# A nanobody at the helical face of a NinB recombinase

The target is a NinB family recombinase from Enterobacterales, or possibly one domain of it. Its site is a largely helical surface where aliphatic and aromatic side chains lie among charged ones, bordered by a short polar loop.

Target sequence: MSMNKDGIRLHKSNFYAIGQQIQPMLESGDCYRLIIKPWKDKRSLSQNSLLWMWNSDVASAVNHHSESKLTEEDLHEFLKDMFCPAKPVTVLGETKMVKSTKLLDTEEMTFYLRRIEVWCAERGIKLRIPANSEYHSKGHDHV

Starting nanobody: QVQLQESGGGLVQPGGSLRLSCAASGTQLSKQIMGWYRQAPGKERELVASILGAGFPAYAESVEGRFTISRDNVKNTLYLQMNSLKPEDTAMYYCRDIQTNSWGQGTQVTVSS

Structure prediction before any mutation:
């Protein structure tokens, strides 16, 4: 079995099929290292780049008007706290509500970004929207 | 070490007002993202209001128009002015420095006729 540098997308819908691909490798008695990382697709990468650009834009605007030296990571936490929907996550039989942009699908991420855009517009914070972005602001529908 | 001390809670009738205070030490509030949170019995702790730097407040939808977050940089104190209080606002209220994840011990607000 050839291991792709980009990996194999793992989801509950294909778990059994992936298991069938791995099982013959284990029959030899050899040991393997399995690395599982969160999956990111092109939509997620494009939206994630814009999200971090906006975290930086908000930090810059706030820092310009104050003594603060907020980082984009600080704004990430603040904006999640304000606008990211909480989702249930079960670990070791316990379910807790977590606010993480990594748990958002494409539509949820778009909605999250739109809430940030509205909040910023009401406060005069300018957000960059690159022409090659998949995000569609109402003001950018004609570019 | 960041230390946060809330005060100003109490019992108030519906429609009344309270002003909460959060005295801070070990940090300068003007440099932080500060927030007020509340937790009603049996419910998750929820964000009520935040303020970034000198002048960027944000509010939960349930309190917008009724609550006002502010701070006094000279006294290094965060405030929450709560007007038009409703029984649903009954909760323990906490001050938080989001960047250090530091919390106060809370002040009780009870809205009851």
């Amino acid at each position: 079995m050839s291991m792709n540098k980009d990996g194999i997308r793992l989801h509950k819908s294909n778990f059994y099929a992936i298991g069938q691909q791995i099982q013959p490798m284990l029959e030899s008695g050899d040991c393997y290292r399995l690395i599982i990382k969160p999956w990111k697709d092109k939509r997620s990468l494009s939206q994630n780049s814009l999200l971090w650009m906006w975290n930086s834009d908000v930090a810059s605007a706030v820092n310009h008007h104050s003594e603060s030296k907020l980082t984009e990571e600080d704004l990430h936490e603040f904006l999640k706290d304000m606008f990211c929907p909480a989702k249930p996550v079960t670990v070791l039989g316990e379910t807790k509500m977590v606010k993480s942009t990594k748990l958002l699908d494409t539509e949820e991420m778009t909605f999250y970004l739109r809430r940030i855009e509205v909040w910023c517009a009401e406060r005069g914070i300018k957000l960059r929207i690159p022409a090659n972005s998949e995000y569609h602001s109402k003001g950018h529908d004609h570019v | 070490q960041v230390q946060l001390q809330e005060s100003g809670g109490g019992l108030v009738q519906p429609g009344g007002s309270l002003r909460l205070s959060c005295a801070a030490s070990g940090t300068q509030l003007s440099k932080q993202i500060m927030g007020w949170y509340r937790q009603a019995p049996g419910k998750e702790r929820e964000l009520v209001a935040s303020i970034l730097g000198a002048g960027f407040p944000a509010y939960a939808e349930s309190v917008e128009g009724r609550f006002t977050i502010s701070r006094d940089n000279v006294k290094n104190t965060l405030y929450l002015q709560m007007n038009s209080l409703k029984p649903e606002d009954t909760a323990m209220y906490y001050c938080r420095d989001i960047q250090t994840n530091s919390w106060g011990q809370g002040t009780q607000v009870t809205v009851s006729s």

Every complex described here is a computer model, and every binding outcome is a prediction drawn from such models. Numbering is sequential along each chain, not by an antibody scheme. Each step edits the nanobody that is the running best at that point.

## CDR2 and the hydrophobic patch

The first step is Y59D, at a CDR2 tyrosine that grazes target M82. After the edit, predicted affinity is about the same, and the starting design stays. D59 finds no lasting partner and a few other CDR2 contacts lapse, so the ring seems dispensable.

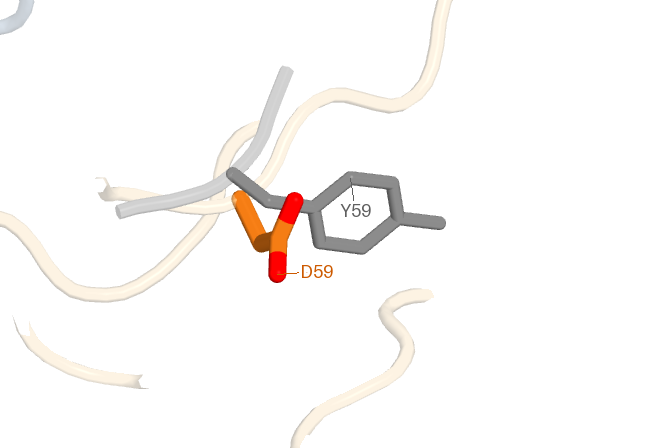
Y59D, with no target residue near enough to draw; in close-ups, old side chains are gray, new ones orange and target residues blue. The close-ups each come from a single predicted structure, whose polar contacts are dashed; the discussion ignores those that don't recur across predictions.

L52I alters a leucine nestled against target V62, L75, F78 and W119. As a variant of the running best, it is predicted to be a weaker binder. Isoleucine loses L75, probably because branching nearer the backbone suits this hollow less well.

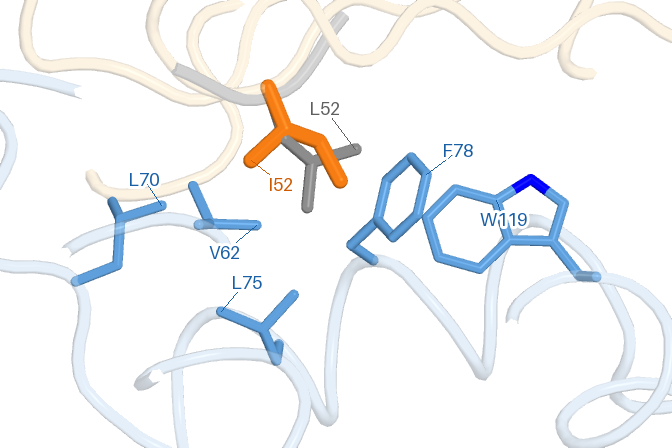
L52I with target V62, L70, L75, F78 and W119.

## The acidic edge and the polar loop

I98K replaces a CDR3 isoleucine that brushes target E77 and D81. Benchmarked against the running best, the variant ranks higher for predicted binding and is carried forward. K98 lies against E77 and takes over the salt bridge to D81 from binder R96; a positive charge plausibly suits these acids. Elsewhere, binder K31 and A54 gain hydrogen bonds to the target loop, while Q99 loses one to D74.

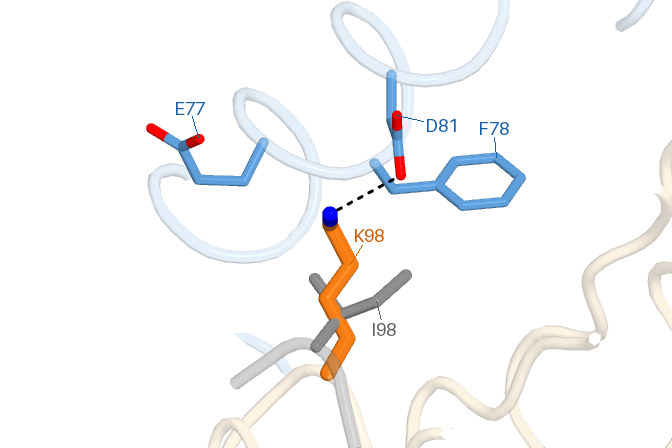
I98K with target E77, F78 and D81.

K31S and Q99S come together. K31, in CDR1, hydrogen-bonds to the backbone of target E67, while Q99 skims target L70 and D74. After these edits, predicted affinity is much lower. S31 only grazes S68, and S99 has no stable contact. Serine may be too short, though neither edit is tested alone.

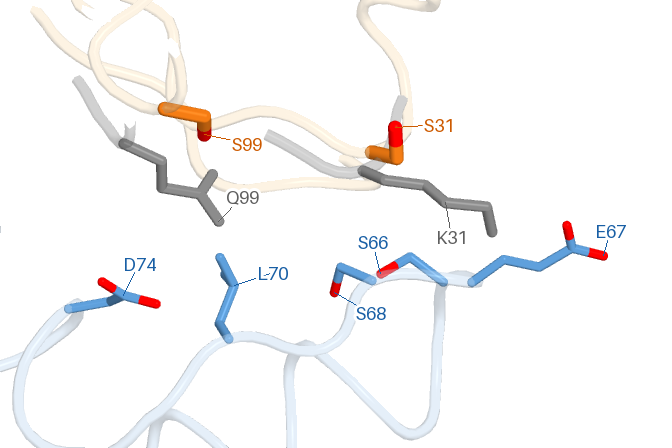
K31S and Q99S with target S66, E67, S68, L70 and D74.

## CDR2 from patch to rim

S50D and L52G change a serine resting on target F78 and the leucine in the neighboring hollow. This variant is expected to be a far weaker binder. The model cannot place it reliably. A buried charge and an emptied hollow are both plausible causes.

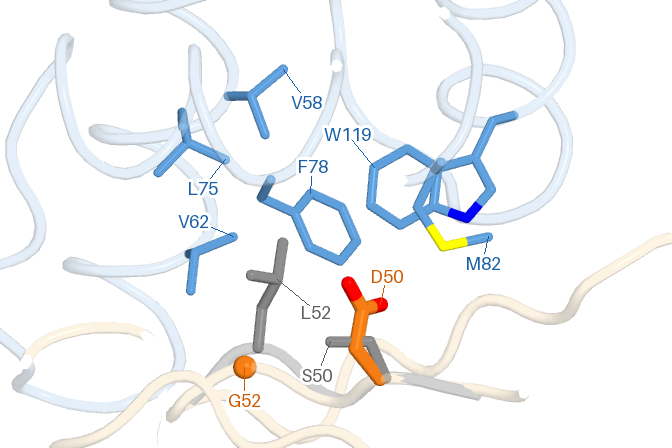
S50D and L52G overlaid on the earlier pose, with target V58, V62, L75, F78, M82 and W119.

G53H and A58S alter a glycine lightly touching target V62 and S66, and an alanine set against target F78, M82 and W119. Against the running best, the variant ranks far lower for predicted binding. Its pose is uncertain. Histidine may crowd the loop, or the serine hydroxyl may sit poorly among nonpolar neighbors.

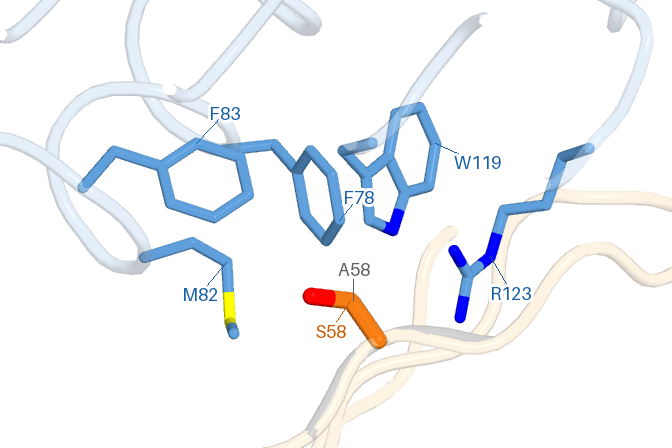
A58S overlaid on the earlier pose, with target F78, M82, F83, W119 and R123.

G55W replaces a glycine at the fringe of target H65 and S66. After the edit, predicted affinity is much lower. W55 meets H65, but binder A54 leaves S66 and A58 leaves F78, suggesting that the large ring displaces CDR2.

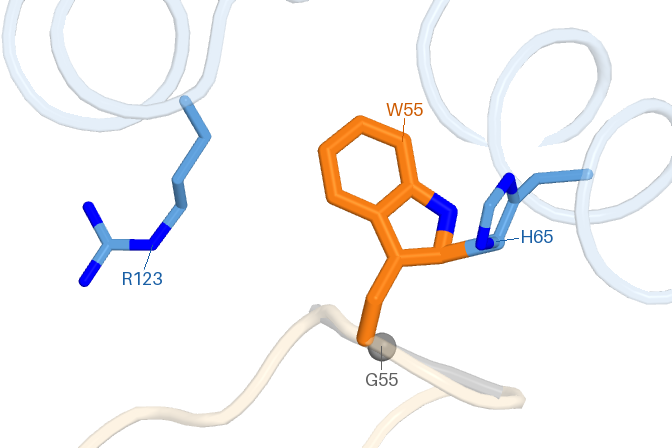
G55W with target H65 and R123.

K31R and A54Q change the lysine bonded to the backbone of target E67 and an alanine that rests on target S66, hydrogen-bonding to it through the backbone. The variant is predicted to be about equally effective and is not kept. R31 only brushes E67, S68 and L70, while Q54 preserves alanine's contacts, perhaps because a backbone bond asks little of the side chain.

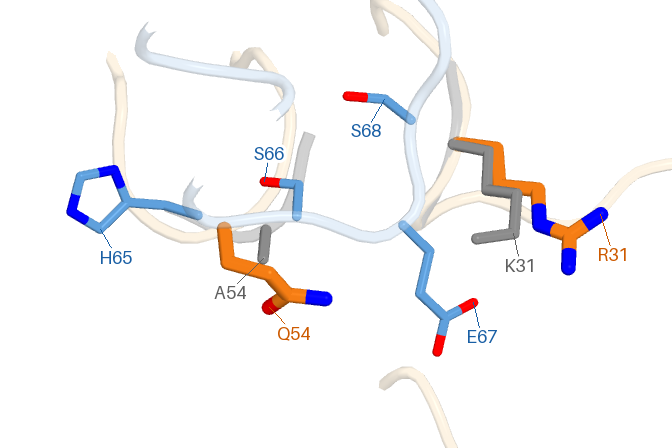
K31R and A54Q with target H65, S66, E67 and S68.

L52Y returns to the leucine among target V62, L75, F78 and W119. Compared with the running best, the variant ranks far lower for predicted binding. No dependable pose emerges; the hollow probably cannot hold a rigid ring with a polar tip.

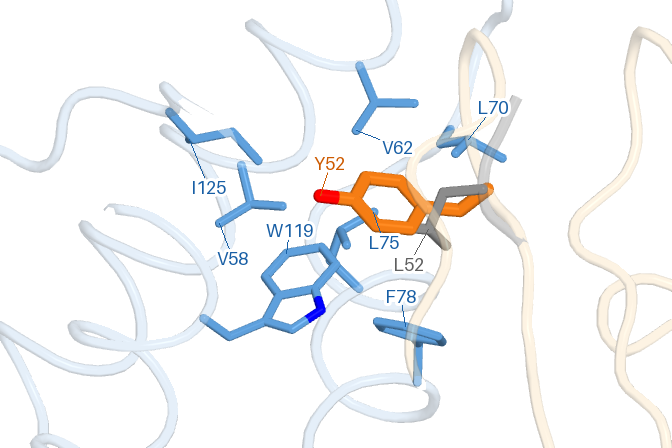
L52Y overlaid on the earlier pose, with target V58, V62, L70, L75, F78, W119 and I125.

G53P replaces the glycine grazing target V62 and S66. After the edit, predicted affinity is higher, and this becomes the running best. Proline fits against V62, S68 and L70, and binder A54 reaches H65. The compact ring likely fills space and stiffens CDR2, outweighing the lost hydrogen bonds of K31 and A54 and the contact of K98 with E77.

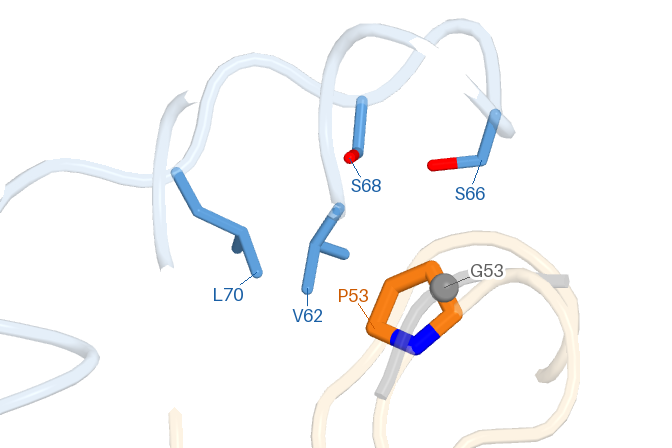
G53P with target V62, S66, S68 and L70.

P53S exchanges that proline, seated against target V62, S68 and L70, for serine. This variant is expected to be a weaker binder. Serine hydrogen-bonds to S68 but gives up the packing, which suggests that nonpolar fit matters more here.

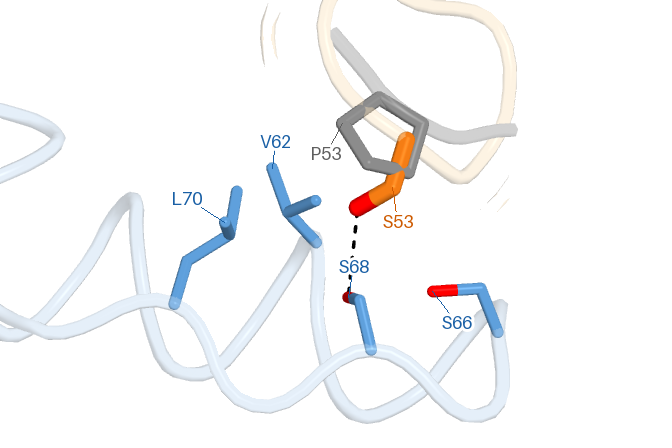
P53S with target V62, S66, S68 and L70.

## Around the target's aromatic residues

I33D and F56W alter a CDR1 isoleucine against target L70, D74 and F78, and a phenylalanine surrounded by target V62, H65, W119, R123 and I125. Benchmarked against the running best, the variant ranks far lower for predicted binding. Its placement is unresolved. Aspartate may be repelled by D74, or tryptophan may overfill its pocket.

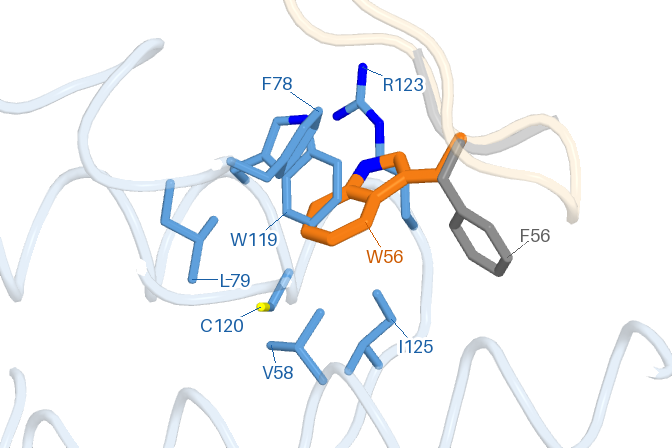
F56W overlaid on the earlier pose, with target V58, F78, L79, W119, C120, R123 and I125.

P57A is paired with Y59D. The backbone of P57 hydrogen-bonds to target W119 and R123, and Y59 grazes target M82. After these edits, predicted affinity is higher, and both are carried forward. A57 keeps the backbone bonds, and D59 remains marginal. Binder E61 gains a salt bridge to target R115, while I33 leaves F78 and Y37 loses its hydrogen bond to D81. The loop may have resettled. Y59D alone made little difference on an earlier design, but P57A is never isolated.

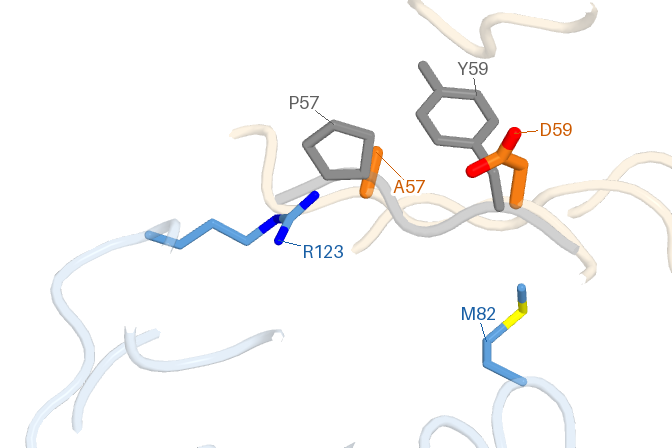
P57A and Y59D with target M82 and R123.

L52Y is tried on this new background, where the leucine touches target V62, L75 and F78. The variant is predicted to be a far weaker binder. Its pose is again unreliable, consistent with a hollow too tight for tyrosine.

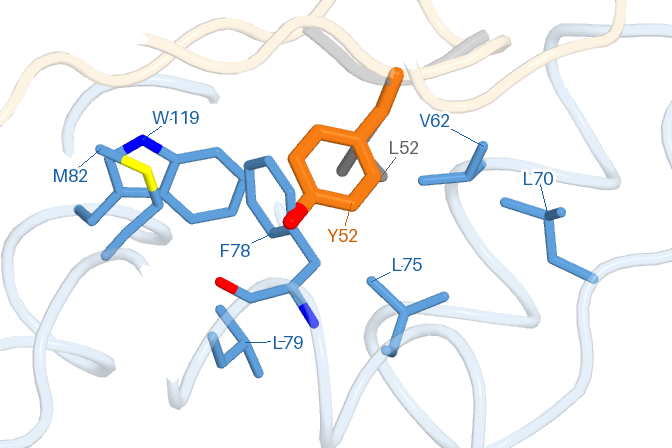
L52Y overlaid on the earlier pose, with target V62, L70, L75, F78, L79, M82 and W119.

I33W enlarges the isoleucine lying against target L70 and D74. Relative to the running best, the variant ranks lower for predicted binding. Tryptophan keeps D74 and reaches E77 and F78, but leaves L70. Binder L52 loses L75 and K98 loses its salt bridge, so the bulk appears to unseat neighboring residues.

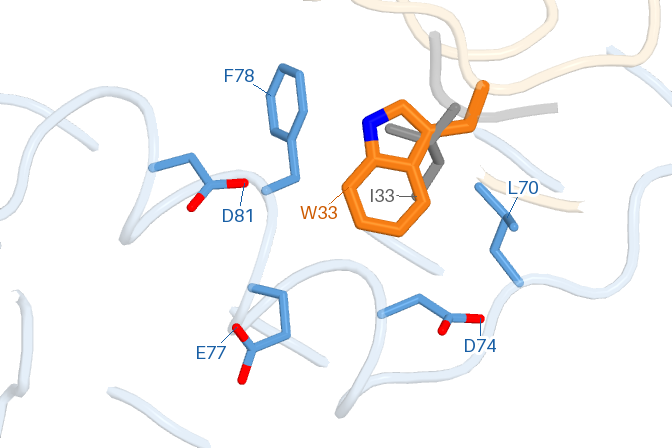
I33W with target L70, D74, E77, F78 and D81.

S50Y replaces the serine resting on target F78. After the edit, predicted affinity is much lower. Tyrosine spreads across F78, D81 and M82, and binder I33, Y37 and R96 regain earlier contacts. These gains do not explain the result; crowding is one possibility.

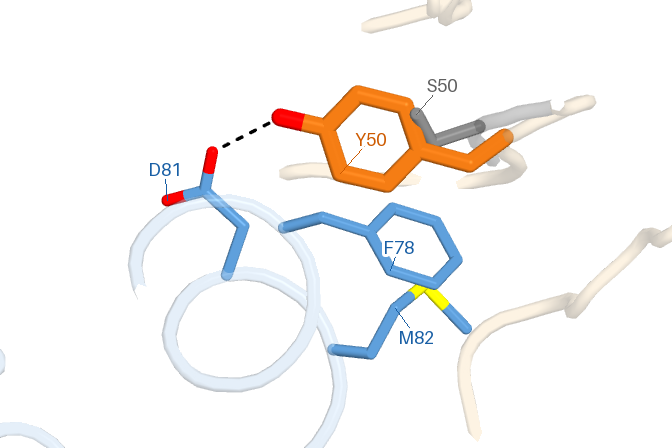
S50Y with target F78, D81 and M82.

## What the site asks of a binder

The best design carries G53P, P57A, Y59D and I98K. It is predicted to bind far better than the starting nanobody, and its interface is modeled with confidence.

Final nanobody: QVQLQESGGGLVQPGGSLRLSCAASGTQLSKQIMGWYRQAPGKERELVASILPAGFAADAESVEGRFTISRDNVKNTLYLQMNSLKPEDTAMYYCRDKQTNSWGQGTQVTVSS

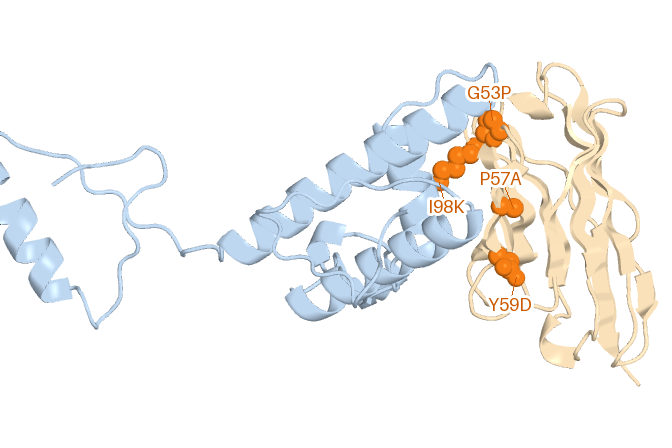
The final complex, with the target pale blue, the binder pale orange and side chains that differ from the start as orange spheres.

The predictions favor a closely fitted, mostly nonpolar CDR2. Leucine at binder position 52 suits target V62, L75 and F78, and proline at 53 suits V62, S68 and L70. Binder F56 and A58 adjoin target W119, and I33 covers L70, though F56 and A58 are varied only in paired edits. Position 57 contributes backbone hydrogen bonds to W119 and R123.

Around this core, the models favor complementary charges: binder K98 with target D81, the edit best supported among these, along with K31 facing E67 and E61 facing R115. Positions 54 and 59 appear tolerant.

The predictions argue against large aromatic rings at 33, 50, 52 and 55, against reshaping L52, and, less certainly, against acids at 33 or 50 and shortening both K31 and Q99. At this site, added contacts are a poor substitute for fit.